# Mutating a nanobody against a DUF4873 domain-containing protein

The target is a DUF4873 domain-containing protein: MIDIPTELVPAPDYSGPAVLDVPGAEVPVRVTLSGHLDPIDGRFHWYGRITADPGAELPDPGRGQVTLILPDGSAAAGRLQERDPWGNLRIVGVGAPPFAPEIR

The starting nanobody, numbered sequentially along its chain, is: QVQLVESGGGLVQVGGSLRLSCVVSGSIDDDYNLGWYRQAPGKRREMVADIYDDDDPRYAGSVKGRFTISRDNAKKTSYLQMNNVKPEDTGVYYCRLVNGQLYWGQGTQVTVSS

All structures and outcomes here are computed predictions, and real binding may differ.

1. With Y52D+Q101Y, the modelled interface deteriorates sharply. In the starting binder, Tyr52 in CDR2 rests against target Gln65 and hydrogen-bonds to the Val94 backbone, while Gln101 in CDR3 hydrogen-bonds to target Ser74 and pairs backbones with Ala75. The variant cannot be placed reliably on the target, and neither mutation can be blamed alone. The starting design remains the incumbent, the best so far.

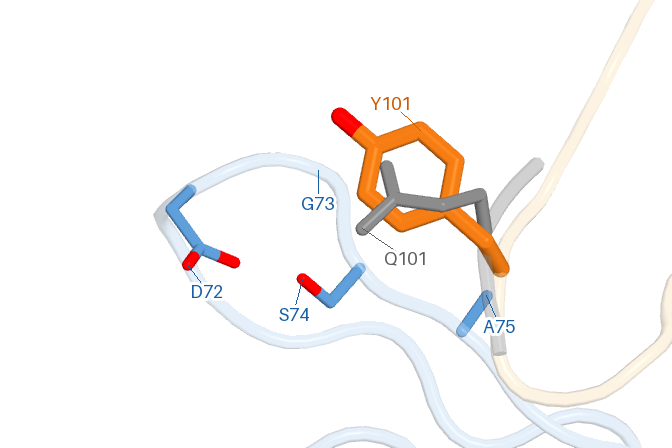
Q101Y is overlaid on the earlier pose, with the old side chain gray, the new one orange, and target residues including Ser74 and Ala75 blue. The close-ups each come from a single predicted structure, whose polar contacts are dashed; only those that persist from model to model count as bonds in the text.

2. Y52L+G100D also makes the modelled interface deteriorate severely. Binder Gly100 normally shares a backbone hydrogen bond with target Ala75, but this variant has no dependable docked position. Aspartate may fit poorly where the two backbones meet, or leucine may be a poor substitute for the aromatic ring. Both mutations are dropped.

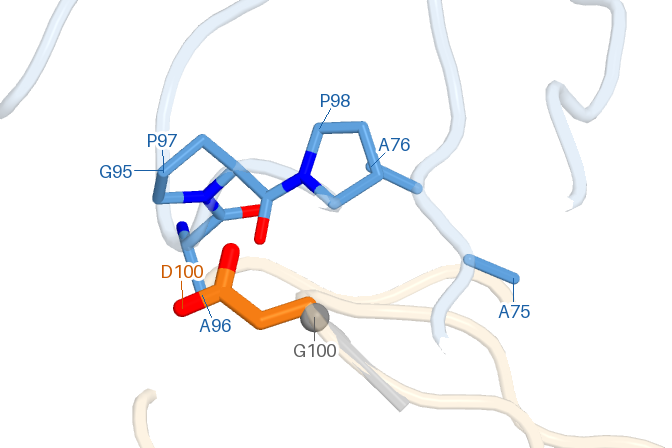
G100D is overlaid on the earlier pose, near target Ala75, Ala76 and Ala96.

3. Y52F+L102I improves the modelled interface and becomes the incumbent. Lacking the hydroxyl, binder Phe52 gives up the bond to target Val94 and lies against Gln65 and Ala77. Binder Ile102 keeps the contact with target Ala75 and also reaches Ile69. This added nonpolar packing plausibly outweighs the loss of contacts with target Pro23 and the hydrogen bond to Ser74, although the share of each mutation is unknown.

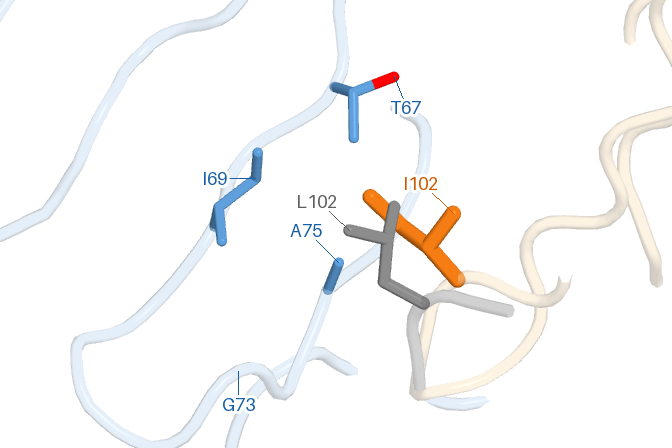
L102I is shown with target Thr67, Ile69 and Ala75.

4. F52D leaves the modelled interface essentially unchanged. Binder Asp52 still touches target Gln65, but exchanges the ring's contact with Ala77 for a salt bridge to Arg79. In this setting the charge pair appears to compensate for the lost packing. With no net gain, the incumbent keeps Phe52.

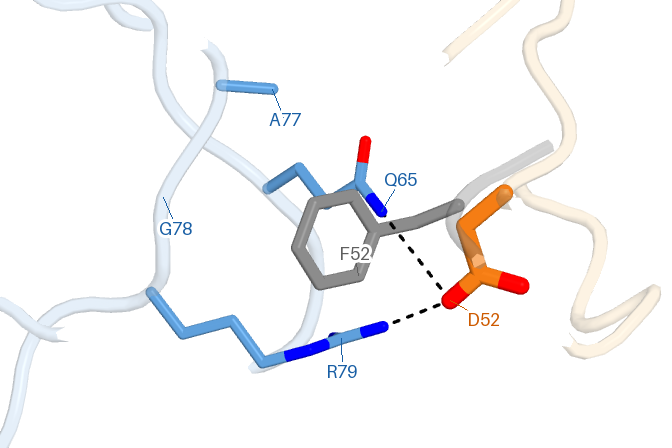
F52D is shown with target Gln65, Ala77 and Arg79.

5. With D50E, the modelled interface deteriorates. Binder Asp50 in CDR2 only grazes target Gln65. Glutamate is one methylene longer and brings its negative charge close to target Asp21, so repulsion is the likely cost. Even a substitution that preserves charge can move that charge somewhere unfavorable, and Asp50 stays.

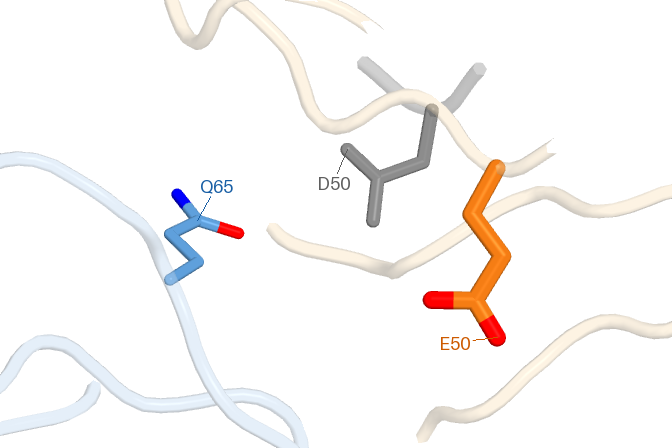
D50E is shown beside target Gln65.

6. N33L improves the modelled interface greatly. Binder Asn33 in CDR1 contacts target Ala77, whereas leucine spans both Ala77 and Gln65. A nonpolar side chain of similar size probably fills this space better and avoids burying a polar amide. Elsewhere, binder Met47 and Arg58 regain contact with target Pro23, while Arg58 stops packing against Gln65. Leu33 is carried forward.

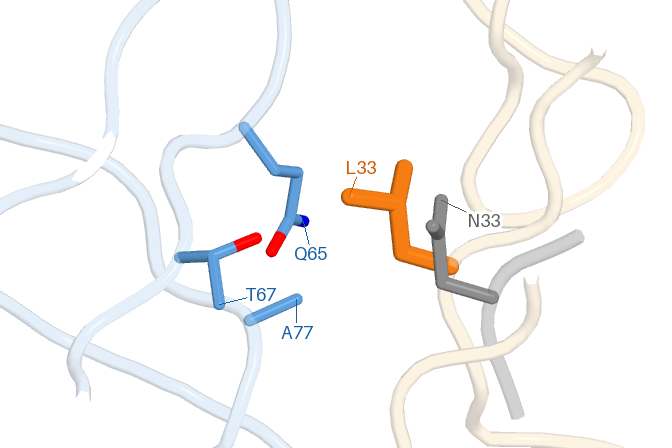
N33L is shown with target Gln65, Thr67 and Ala77.

7. Under R96I+N99Q, the modelled interface deteriorates sharply. In the incumbent's CDR3, Arg96 forms a salt bridge with target Asp21 and a hydrogen bond with Thr67, while Asn99 merely brushes target Ala75 and Ala96. The variant yields no trustworthy binding geometry. Isoleucine can make neither of arginine's polar bonds, which makes R96I the likelier cause, though it is not tested alone.

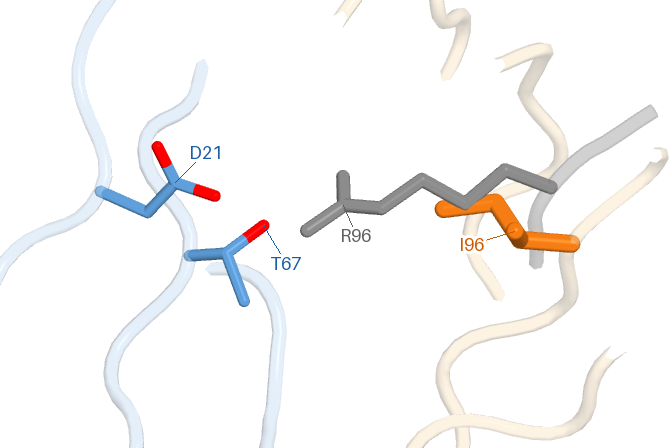
R96I is shown with target Asp21 and Thr67.

8. R58V+G100W brings a large deterioration in the modelled interface. Binder Arg58 in CDR2 hydrogen-bonds to the backbone of target Arg63 and Gln65; valine touches Arg63 and Gly64 but loses those bonds. Binder Trp100 keeps its backbone bond to target Ala75 and adds packing against Ala96, Pro97 and Ala100, yet neighboring binder Gln101 loses its own bond to Ala75. The added surface and rearranged salt bridges apparently cannot replace the bonds to the target backbone.

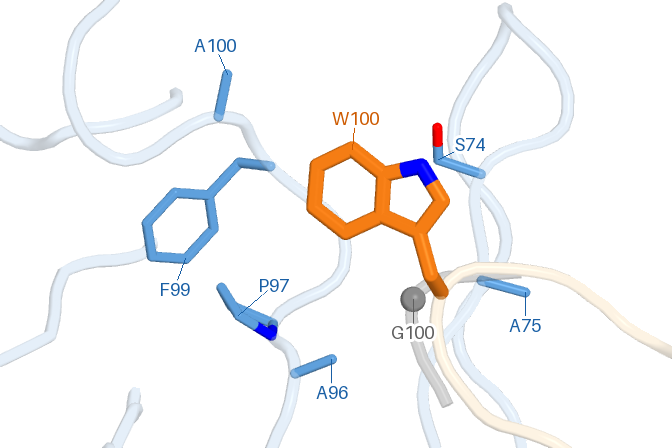
G100W is shown with target Ala75, Ala96, Pro97 and Ala100.

9. With D31Q+R58K, the modelled interface again deteriorates greatly. Binder Asp31 in CDR1 pairs with target Arg43 and lies against Val94 and Gly95, but glutamine retains only the Val94 contact. Binder Lys58 keeps its positive charge yet scarcely reaches target Gln65. This suggests that the backbone bonds depend on arginine's broad guanidinium group, although either mutation could account for the decline.

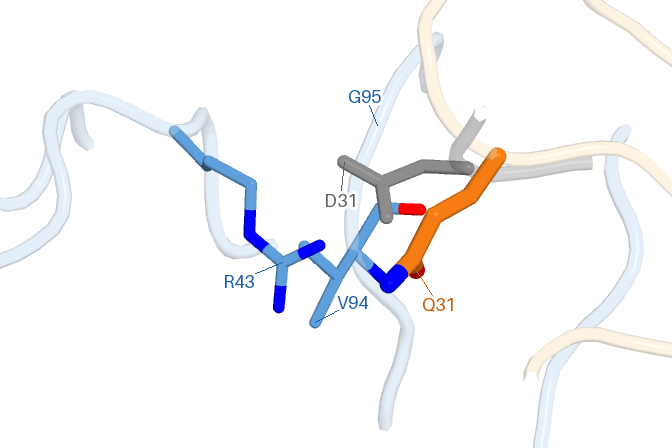
D31Q is shown with target Arg43, Val94 and Gly95.

10. D31N+D56S causes the modelled interface to deteriorate steeply. Binder Asn31 touches target Val94 and bonds to its backbone, but the Arg43 salt bridge is gone. In CDR2, Asp56 bridges to target Arg63 and Arg79 and bonds to the Gly64 backbone, whereas serine only skims Gln65. Binder Arg96 also loses its bond to target Thr67. Removing two acidic groups opposite three arginines may cost too much charge complementarity.

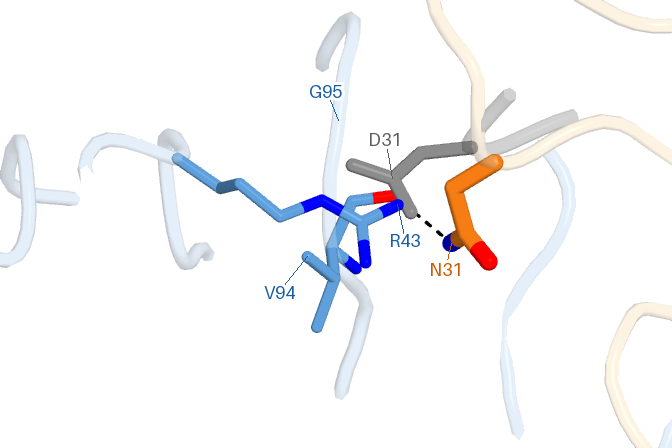
D31N is shown with target Arg43, Val94 and Gly95.

11. With D31L, the modelled interface holds about steady. Binder Leu31 cannot form a salt bridge, but it nestles against target Arg43 and keeps both Val94 and Gly95, so covering this patch seems to serve as well as pairing charges. Binder Phe52 picks up target Ala77, and binder Asp55 replaces Asp56 as the partner of target Arg79. The incumbent retains Asp31.

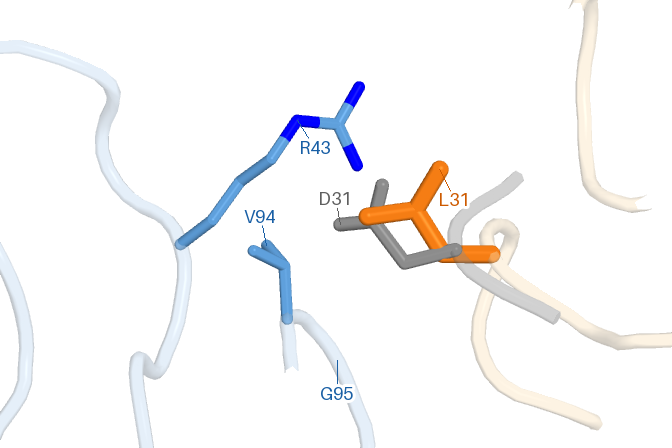
D31L is shown with target Arg43, Val94 and Gly95.

12. F52T makes the modelled interface deteriorate severely. The incumbent's Phe52 touches target Gln65 and Val94, while the smaller threonine reaches only Gln65, and binder Asp56 loses its bridge to target Arg79. Threonine probably leaves part of the ring's space empty without supplying anything in return.

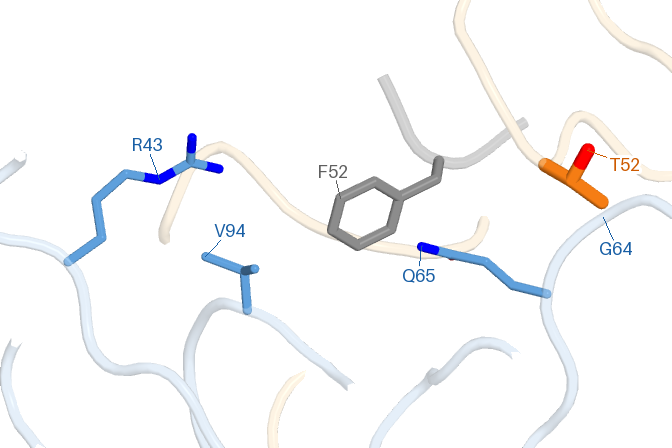
F52T is shown with target Arg43, Gln65 and Val94.

13. When F52D is made in the incumbent carrying Leu33, the modelled interface deteriorates. Binder Asp52 keeps target Gln65, loses Val94 and bridges to Arg79, which also gains binder Asp53 and Asp54 as partners in place of Asp56. The same mutation is neutral in variant 4, so the ring seems to be worth more alongside Leu33. The salt bridges may explain why aspartate costs less than threonine.

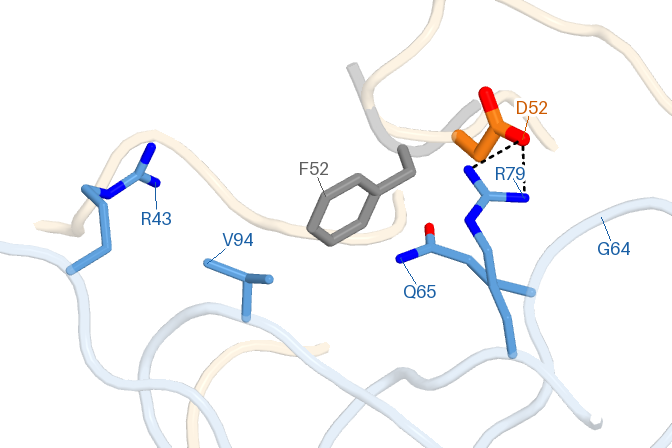
F52D is shown with target Gln65, Arg79 and Val94.

14. F52L+D56V leads the modelled interface to deteriorate. Binder Leu52 lies against target Gln65 and Arg79 but no longer Val94. Binder Val56 forfeits the salt bridges to target Arg63 and Arg79 and the bond to Gly64, leaving a faint contact with Gln65. The missing ring and the missing charge could both contribute, and neither mutation is kept.

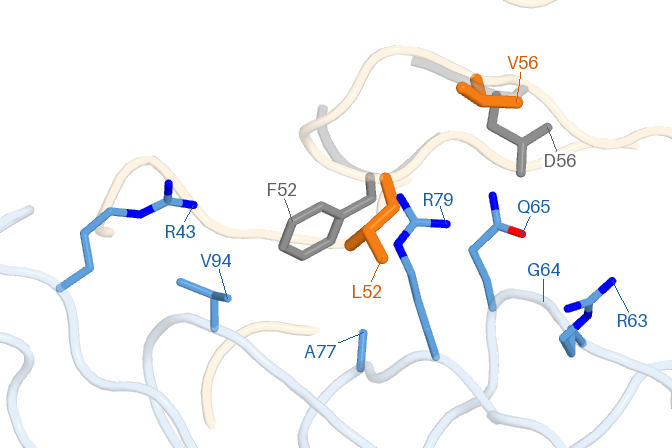
F52L+D56V is shown with target Arg63, Gln65, Arg79 and Val94.

15. With D31L+N99H, the modelled interface improves, and both mutations enter the incumbent. Binder Leu31 again trades the salt bridge for packing across target Arg43, Val94 and Gly95, with the same shifts elsewhere as in variant 11. Binder His99 settles against target Ala96, which asparagine hardly reaches. Because D31L alone is neutral, the gain likely comes from the histidine ring, by itself or in concert with Leu31.

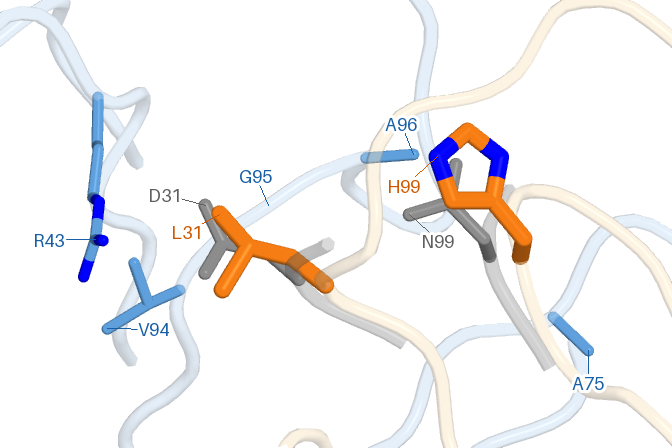
D31L+N99H is shown with target Arg43, Val94, Gly95 and Ala96.

16. L31T+R96L produces a severe deterioration in the modelled interface, and the variant has no reliable placement. Threonine offers less nonpolar surface than binder Leu31 to target Arg43, Val94 and Gly95, and leucine cannot reproduce the bonds from binder Arg96 to target Asp21 and Thr67. The parallel with variant 7 points to Arg96, though a second mutation clouds both cases.

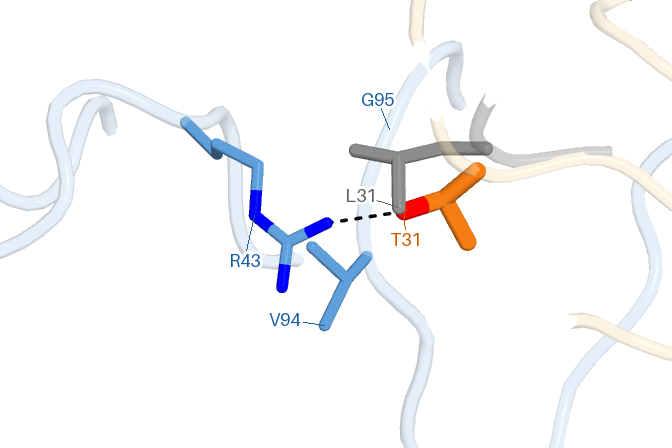
L31T is shown with target Arg43, Val94 and Gly95.

17. With F52D+V98F, the modelled interface deteriorates greatly. Binder Val98 in CDR3 fits against target Thr67, Ala75 and Ala76, while Phe52 covers target Gln65 and Ala77. No convincing complex is predicted for the variant. Since F52D alone still docks in earlier backgrounds, the bulky Phe98 may be pushing CDR3 off the target strand, but its effect is not isolated.

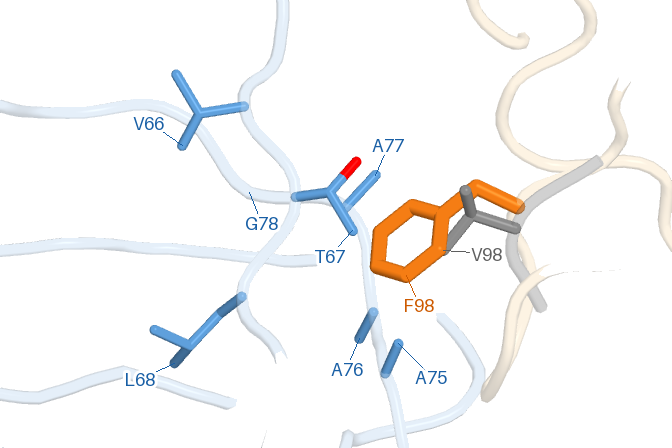
V98F is overlaid on the earlier pose, near target Thr67, Ala75 and Ala76.

The best design overall is variant 15, which carries D31L+N33L+Y52F+N99H+L102I. Its interface is confidently predicted and, in the model, greatly improved over the start.

Its sequence is: QVQLVESGGGLVQVGGSLRLSCVVSGSIDDLYLLGWYRQAPGKRREMVADIFDDDDPRYAGSVKGRFTISRDNAKKTSYLQMNNVKPEDTGVYYCRLVHGQIYWGQGTQVTVSS

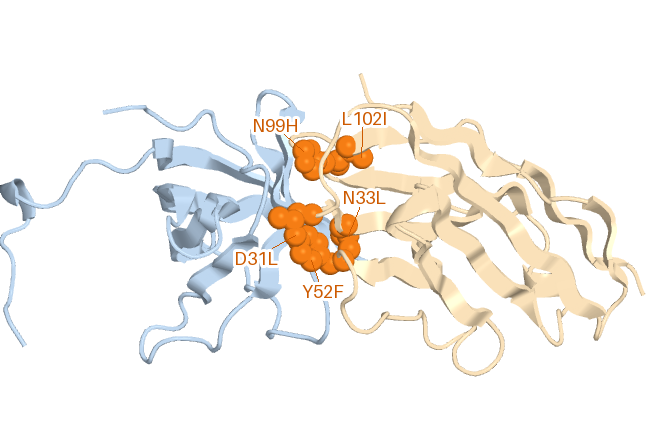
The final complex shows the target in pale blue and the binder in pale orange, with side chains that differ from the start as orange spheres.

The predictions favor a binder whose CDR3 lies close along the target strand at Ala75, held by the backbones of binder Gly100 and Gln101. Around this pairing, they favor arginine at binder position 96 for target Asp21 and Thr67, a compact valine at 98, isoleucine at 102 reaching target Ile69, and histidine at 99 against target Ala96.

In the other loops, the clearest predicted gain is leucine at binder position 33, which joins Phe52 over target Gln65 and Ala77. Binder position 31 accepts leucine or aspartate, both of which engage target Arg43, Val94 and Gly95. The favored CDR2 keeps Arg58 for bonds to the target backbone and aspartates at 55 and 56 within reach of target Arg79, while framework Met47 covers target Pro23.

The predictions disfavor extending the acid at binder position 50 toward target Asp21, and replacing Phe52 with a small polar residue once Leu33 is present. On the less direct evidence of paired mutations, they also disfavor removing binder Arg96, Arg58 or Asp56, or enlarging Val98 or Gly100.